Designing a minibinder for a DUF7222 domain-containing protein

How can a small helical protein cover exposed aromatic rings while accommodating the acidic side chains and backbone groups around them? That is the problem posed by this site on the DUF7222 domain-containing protein of Terasakiella brassicae. All structures and outcomes here are model predictions, not laboratory measurements.

Target sequence: MTTATEQSRLITVLDDIIQNDPHSMKAHIAQIIMDHDAPENYLSNILNYGCVCGCVPEMIYYSDTHAFYDQYYYEIEELRQSFEEEIGCAIEVQYDLKNFFAWFAFEHTAYQIANEAELDF

Starting binder: LIEEFIRFIKRRVEFSSDGDDEDFEKAAEAAKEALKKKEKGDSDGSELKEALIAFLEAAIKVSEDEEIAEFFKKIADKLLQ

Folding the sequences together gives this model.
């Protein structure tokens, strides 16, 4: 039965992330995934539908996404700088763009976690 | 990261629309081609920016959820001008 084996592999990856750097954005997201009853299904939902569809309650309300952006400012700003380099133009982060970069960073990190767990959704 | 951005937008379009749209998919492919030109040094990035704006405009057009379409408009207005 592959479901139990797949969940065990994902839990191991999530635990490793949390143990290695428990204050990081990646660890925070890993903990959110691990706390669900079916972490693999939850991760699949994030990757297929994004975090705007209500599957990530911590990212539904604008105040929560702004808090997430402010909490992980340096990590999210590194992502913004990488995005600027690829586009070839400067991006000014204003109030409304905090939501975008918070959601984008969340989904980018979820994708990294899925790759580390060797899951393909 | 721009490929991830394109997928980010496509996820939200697939959530908010009833089916495939040929014009949206063509705009997505045009954005990918503009990205390849930028990476090769064949363009100065303005073509990529225009392609991304057109991609977002196509996403707005096919989106049946007004909240998601407004979100795409905000992204286009603030990121790509």
């Amino acid at each position: 039965m592959t479901t139990a084996t797949e969940q065990s592999r994902l839990i191991t990856v999530l635990d490793d992330i949390i143990q290695n750097d428990p204050h990081s954005m990646k660890a925070h997201i890993a903990q959110i995934i691990m706390d669900h009853d079916a972490p693999e299904n939850y991760l699949s939902n994030i990757l297929n539908y994004g975090c705007v569809c209500g599957c990530v309650p911590e990212m539904i309300y604008y105040s929560d996404t702004h808090a997430f952006y402010d909490q992980y400012y340096y990590e999210i700003e590194e992502l913004r700088q990488s995005f600027e380099e690829e586009i070839g133009c400067a991006i000014e982060v204003q109030y409304d763009l905090k939501n975008f970069f918070a959601w984008f960073a969340f989904e980018h990190t979820a994708y990294q976690i899925a790759n580390e767990a060797e899951l393909d959704f | 990261l721009i490929e991830e951005f394109i997928r980010f937008i496509k996820r939200r379009v697939e959530f908010s629309s009833d089916g495939d749209d040929e014009d949206f998919e063509k705009a997505a492919e045009a954005a990918k081609e503009a990205l390849k030109k930028k990476e090769k040094g064949d363009s100065d990035g303005s073509e990529l920016k225009e392609a991304l704006i057109a991609f977002l405009e196509a996403a707005i057009k096919v989106s049946e959820d007004e909240e998601i379409a407004e979100f795409f408009k905000k992204i286009a207005d603030k990121l790509l001008q």

Each trial changes binder residues in the incumbent, the best design so far.

1. What follows from I2→V + K74→R? I2 rests against target E86 and I87, while K74 grazes target D96. Prediction: The modelled interaction is about the same, and the incumbent stays. V2 keeps a backbone hydrogen bond to target E86 and trades target I87 for F83. R74 forms a salt bridge with target D96, without net benefit to the pair.

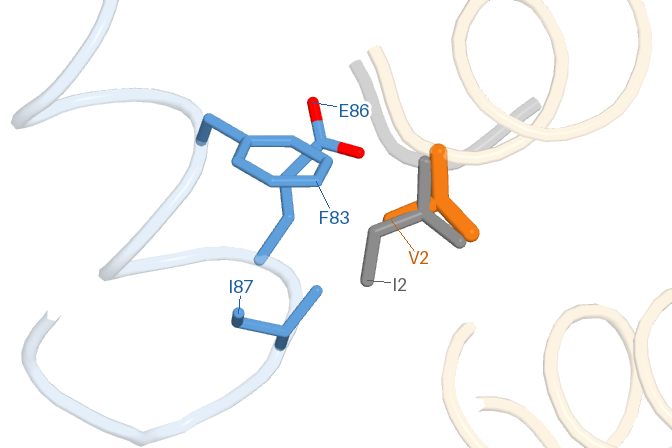
I2→V near target F83, E86 and I87, with the old side chain gray, the new one orange and target residues blue. In every panel, a dashed line is a polar contact in that particular model; the text counts only contacts that most of the models share.

2. How does I9→L + D20→G fare? Neither I9, in helix 1, nor D20, in a loop, touches the target consistently. Prediction: The variant underperforms in silico and is dropped. It cannot be placed reliably on the target, so contacts offer no explanation.

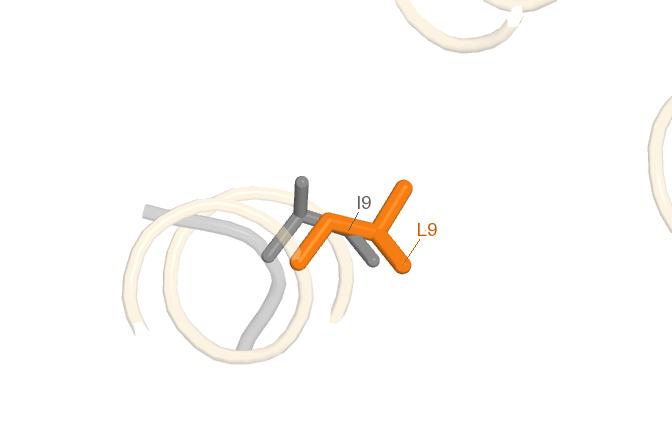
I9→L, with no target residue close enough to draw.

3. What does I2→T + A69→K do? I2 lies against target E86 and I87, while A69, in helix 4, has no regular partner. Prediction: Computed binding holds level, so the incumbent remains. T2 adds a side-chain hydrogen bond to target E86, perhaps offsetting its lost packing. K69 finds no partner.

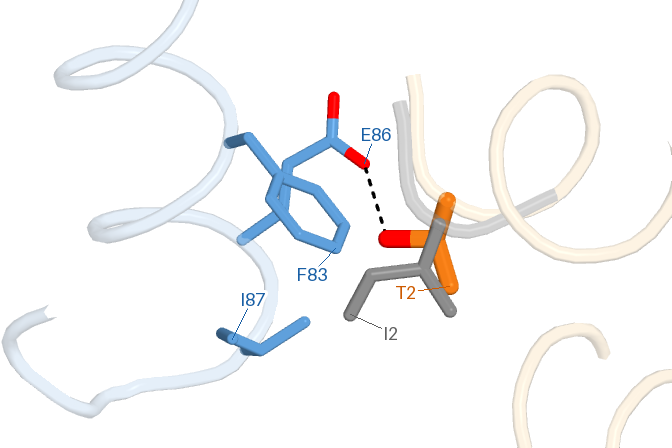
I2→T beside target F83, E86 and I87.

4. What comes of E4→T + R11→I in helix 1? E4 touches target F104 and hydrogen-bonds to target H108. R11 engages the target through the L47 backbone, N48 and a salt bridge to E107. Prediction: The variant roughly ties in silico and is not kept. T4 retains both partners. I11 lies against target N48, Y49 and G50, which may compensate for the lost polar bonds.

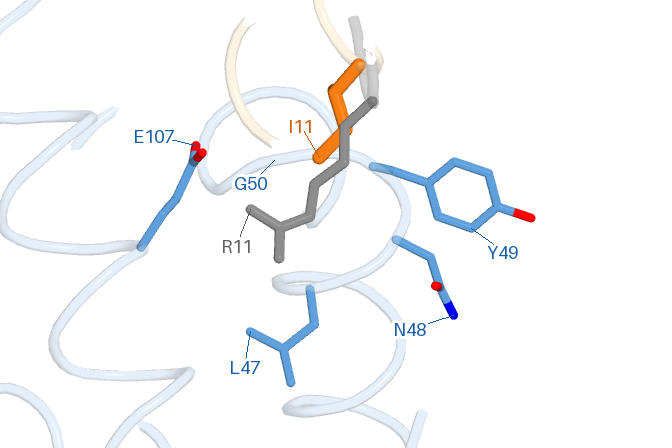
R11→I among target L47, N48, Y49, G50 and E107.

5. What happens with F8→P + F15→I? In helix 1, F8 nestles among target F100, W103, F104 and E107, and F15 meets target C53. Prediction: This is a far poorer predicted binder and is discarded. No reliable bound structure emerges. Proline removes an aromatic ring and probably disrupts the helix, though its effect is not isolated.

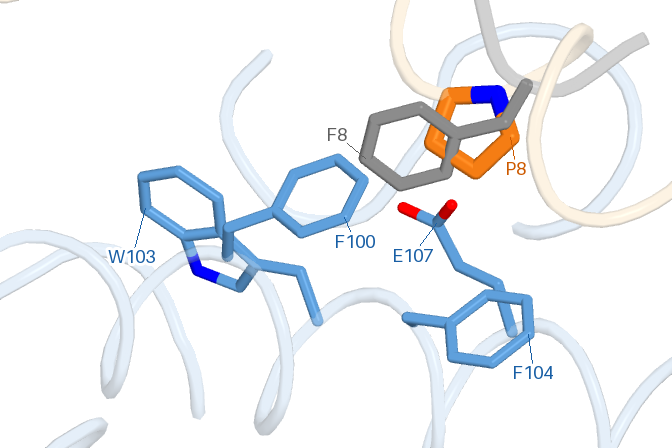
F8→P with target F100, W103, F104 and E107.

6. How does L1→M + F71→Q compare? The terminal L1 touches target L79, S82, F83 and E86, while F71, in helix 4, has no lasting contact. Prediction: The pair is computed to be favorable and is carried forward. M1 now reaches target F104, and Q71 meets target L97 and F100. Binder I9 and F72 also gain target F100. Fuller coverage of these rings may outweigh the loss of binder R12's salt bridge to target E107.

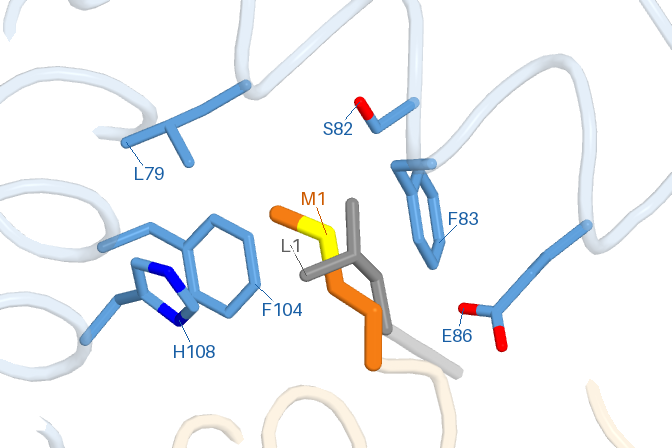
L1→M among target L79, S82, F83, E86, F104 and H108.

7. What results from F8→H + F72→L? Both old rings touch target F100, and F8 also meets target W103, F104 and E107. Prediction: Modelled binding hardly moves, and the incumbent stands. H8 keeps the aromatic partners and hydrogen-bonds to target E107, suggesting that a polar ring can serve here. L72 only brushes target F100.

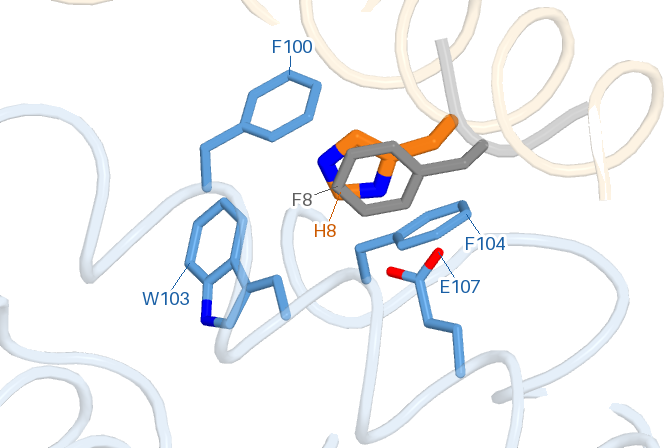
F8→H beside target F100, W103, F104 and E107.

8. What is the effect of R12→I + F15→V? R12 leans on target V52 and W103, and F15 on target C53. Prediction: The pair is computed to be neutral and is not adopted. I12 keeps target V52, while V15 covers target V52 and C53, so smaller nonpolar groups seem adequate here.

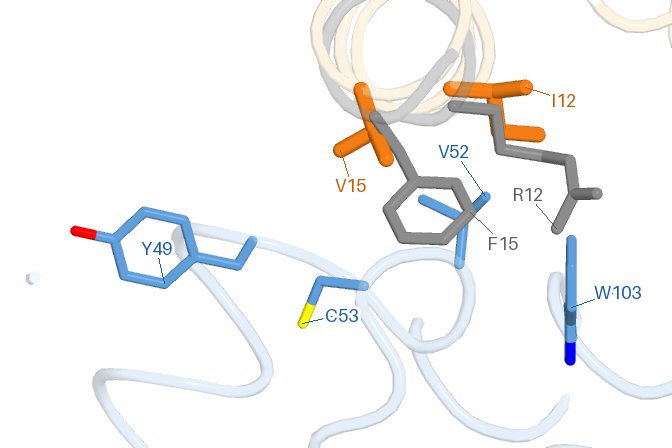
R12→I + F15→V near target Y49, V52, C53 and W103.

9. Where does E4→Q + K38→H lead? E4 touches target H108 and Y111, hydrogen-bonding to the former. K38, in helix 2, bonds to the backbone of target E86. Prediction: The variant outperforms the incumbent in silico and replaces it. Q4 keeps the packing without the hydrogen bond, and H38 has no stable contact. The contacts do not explain the gain, although removing a negative charge near an acidic target might help.

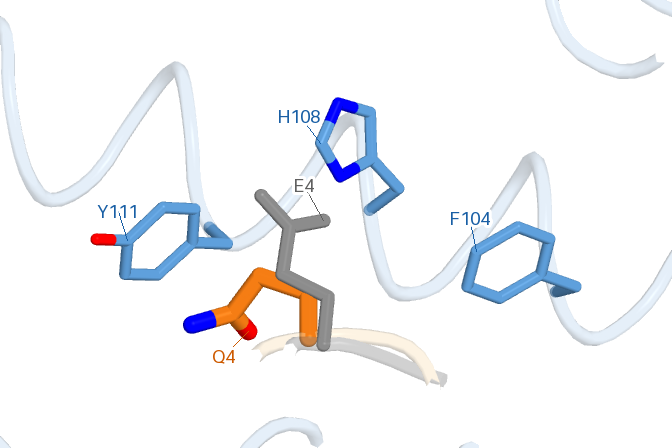
E4→Q with target F104, H108 and Y111.

10. How does G45→K + K49→R in helix 3 turn out? G45 has no regular partner, and K49 hydrogen-bonds to the backbone of target G88. Prediction: The modelled interaction gets stronger, and both changes are kept. K45 bonds to the backbone of target E85 and lies along target E86 and I87. R49 bonds to the target backbone at I87 and G88 and touches target C89. Long, basic side chains plausibly suit the exposed carbonyls where this target helix ends.

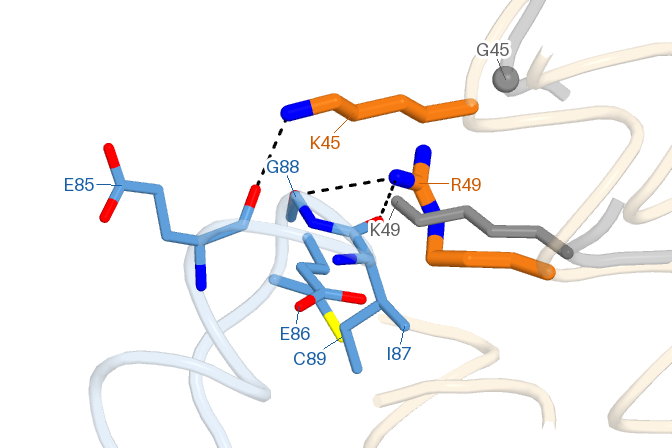
G45→K + K49→R along target E85, E86, I87, G88 and C89.

11. What does I2→T + E70→K bring? I2 now touches target F83, E86 and I87, while E70, in helix 4, has no consistent contact. Prediction: Expected binding is similar, leaving the incumbent in place. T2 exchanges packing on target E86 and I87 for a side-chain hydrogen bond to that glutamate. K70 gains no partner, and binder E67 loses its hydrogen bond to target Y62.

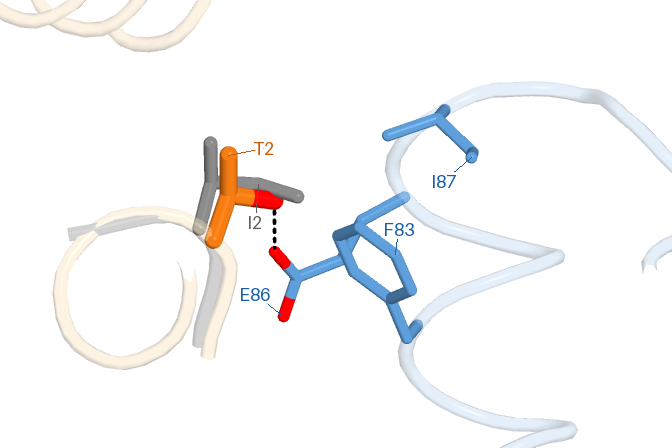
I2→T near target F83, E86 and I87.

12. What about I2→T + L80→A? I2 starts with the same partners, and L80, in helix 4, has none that persist. Prediction: The designs are about even in silico, and neither change is kept. T2 again touches target F83 and bonds to target E86, while A80 stays unengaged. Position 2 appears to tolerate a small polar group.

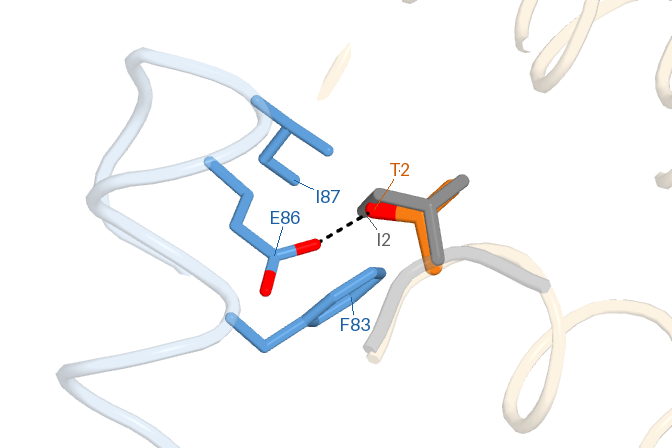
I2→T with target F83, E86 and I87.

13. How does R7→K + F15→Y perform? R7, in helix 1, skims target Y111, and F15 covers target V52 and C53. Prediction: This is a comparable predicted binder, so the incumbent continues. K7 has no lasting contact. Y15 keeps the same partners, its hydroxyl apparently adding little.

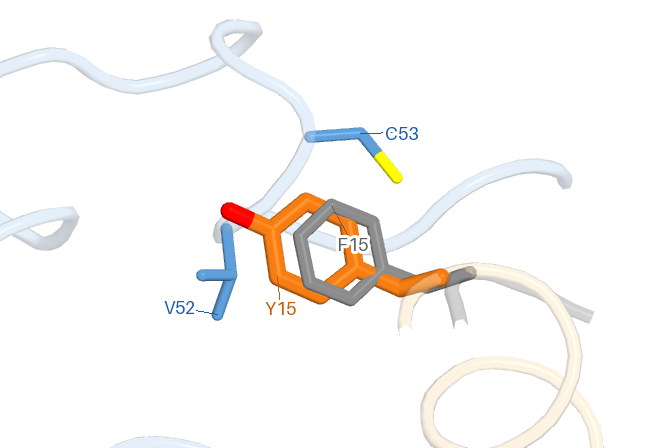
F15→Y beside target V52 and C53.

14. What follows from Q4→L + R11→N? Q4 rests on target H108 and Y111. R11 spans target L47, N48 and Y49 and forms a salt bridge with target E107. Prediction: The modelled interaction gets weaker, and the pair is dropped. L4 keeps its partners. N11 retains a bond to the target L47 backbone but loses the salt bridge, and binder M1 loses its backbone bond to target E86. These losses may add up, although trial 4 tolerates losing the bridge.

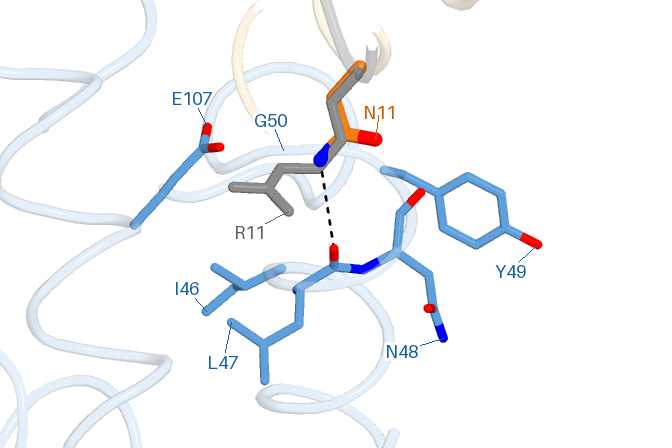
R11→N among target I46, L47, N48, Y49, G50 and E107.

15. What happens with R11→I + R49→Q? R11 has the contacts just described, and R49 engages target I87, G88 and C89. Prediction: The pair is computed to be unfavorable and is set aside. I11 touches only target N48 and Y49, and Q49 keeps the backbone hydrogen bonds without the packing. Since R11→I is tolerated in trial 4, the cost may lie at position 49 or in removing two positive charges together.

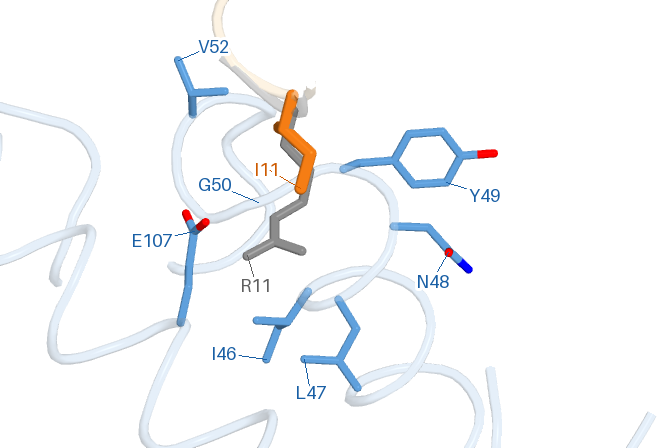
R11→I near target L47, N48, Y49, G50, V52 and E107.

16. What comes of I2→V + R12→Y? I2 meets target F83, E86 and I87, and R12 lies against target W103. Prediction: The variant underperforms by a wide margin in silico and is discarded. Y12 touches target V52 and W103, V2 loses its backbone bond to target E86, and binder E39 comes close to that same acid. Valine is tolerated in trial 1, so the bulky tyrosine may be shifting the binder into charge repulsion, but neither change is tested alone.

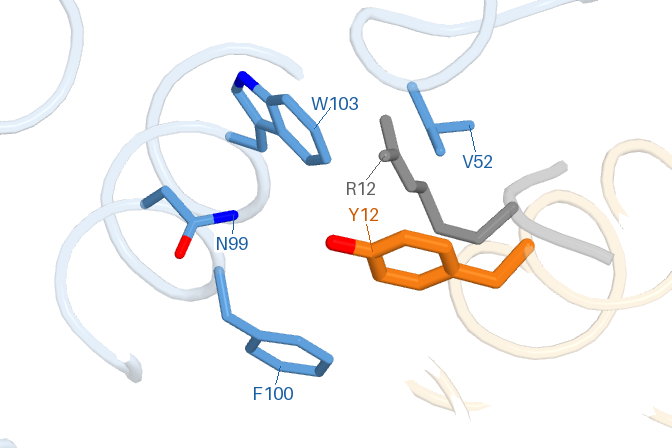
R12→Y with target V52, N99, F100 and W103.

The best design is that of trial 10, carrying L1→M + E4→Q + K38→H + G45→K + K49→R + F71→Q. It is a far better predicted binder than the start, with a confidently modelled interface.

Final binder: MIEQFIRFIKRRVEFSSDGDDEDFEKAAEAAKEALKKHEKGDSDKSELREALIAFLEAAIKVSEDEEIAEQFKKIADKLLQ

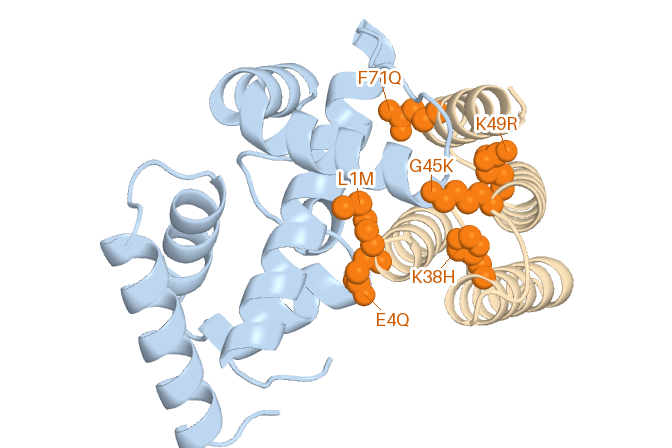
The final complex, with the target pale blue, the binder pale orange and changed side chains as orange spheres.

The predictions favor a nonpolar center, with binder M1, F5, F8, I9, F72 and I75 covering the aromatic patch of target F83, F100, F101, W103 and F104. Binder position 8 appears suited to a flat ring, either phenylalanine or histidine. Position 2 accepts isoleucine or threonine, and position 15 accepts a ring or valine.

Around that center, they favor glutamine at binder positions 4 and 71 and long, basic side chains at 45 and 49 that reach the target backbone from E85 to G88, although each arrives in a paired change. Binder R11 and K74 complement target E107 and D96. The paired trials argue against proline in helix 1, tyrosine at 12 with valine at 2, leucine at 9 with glycine at 20, and replacing R11 alongside Q4→L or R49→Q.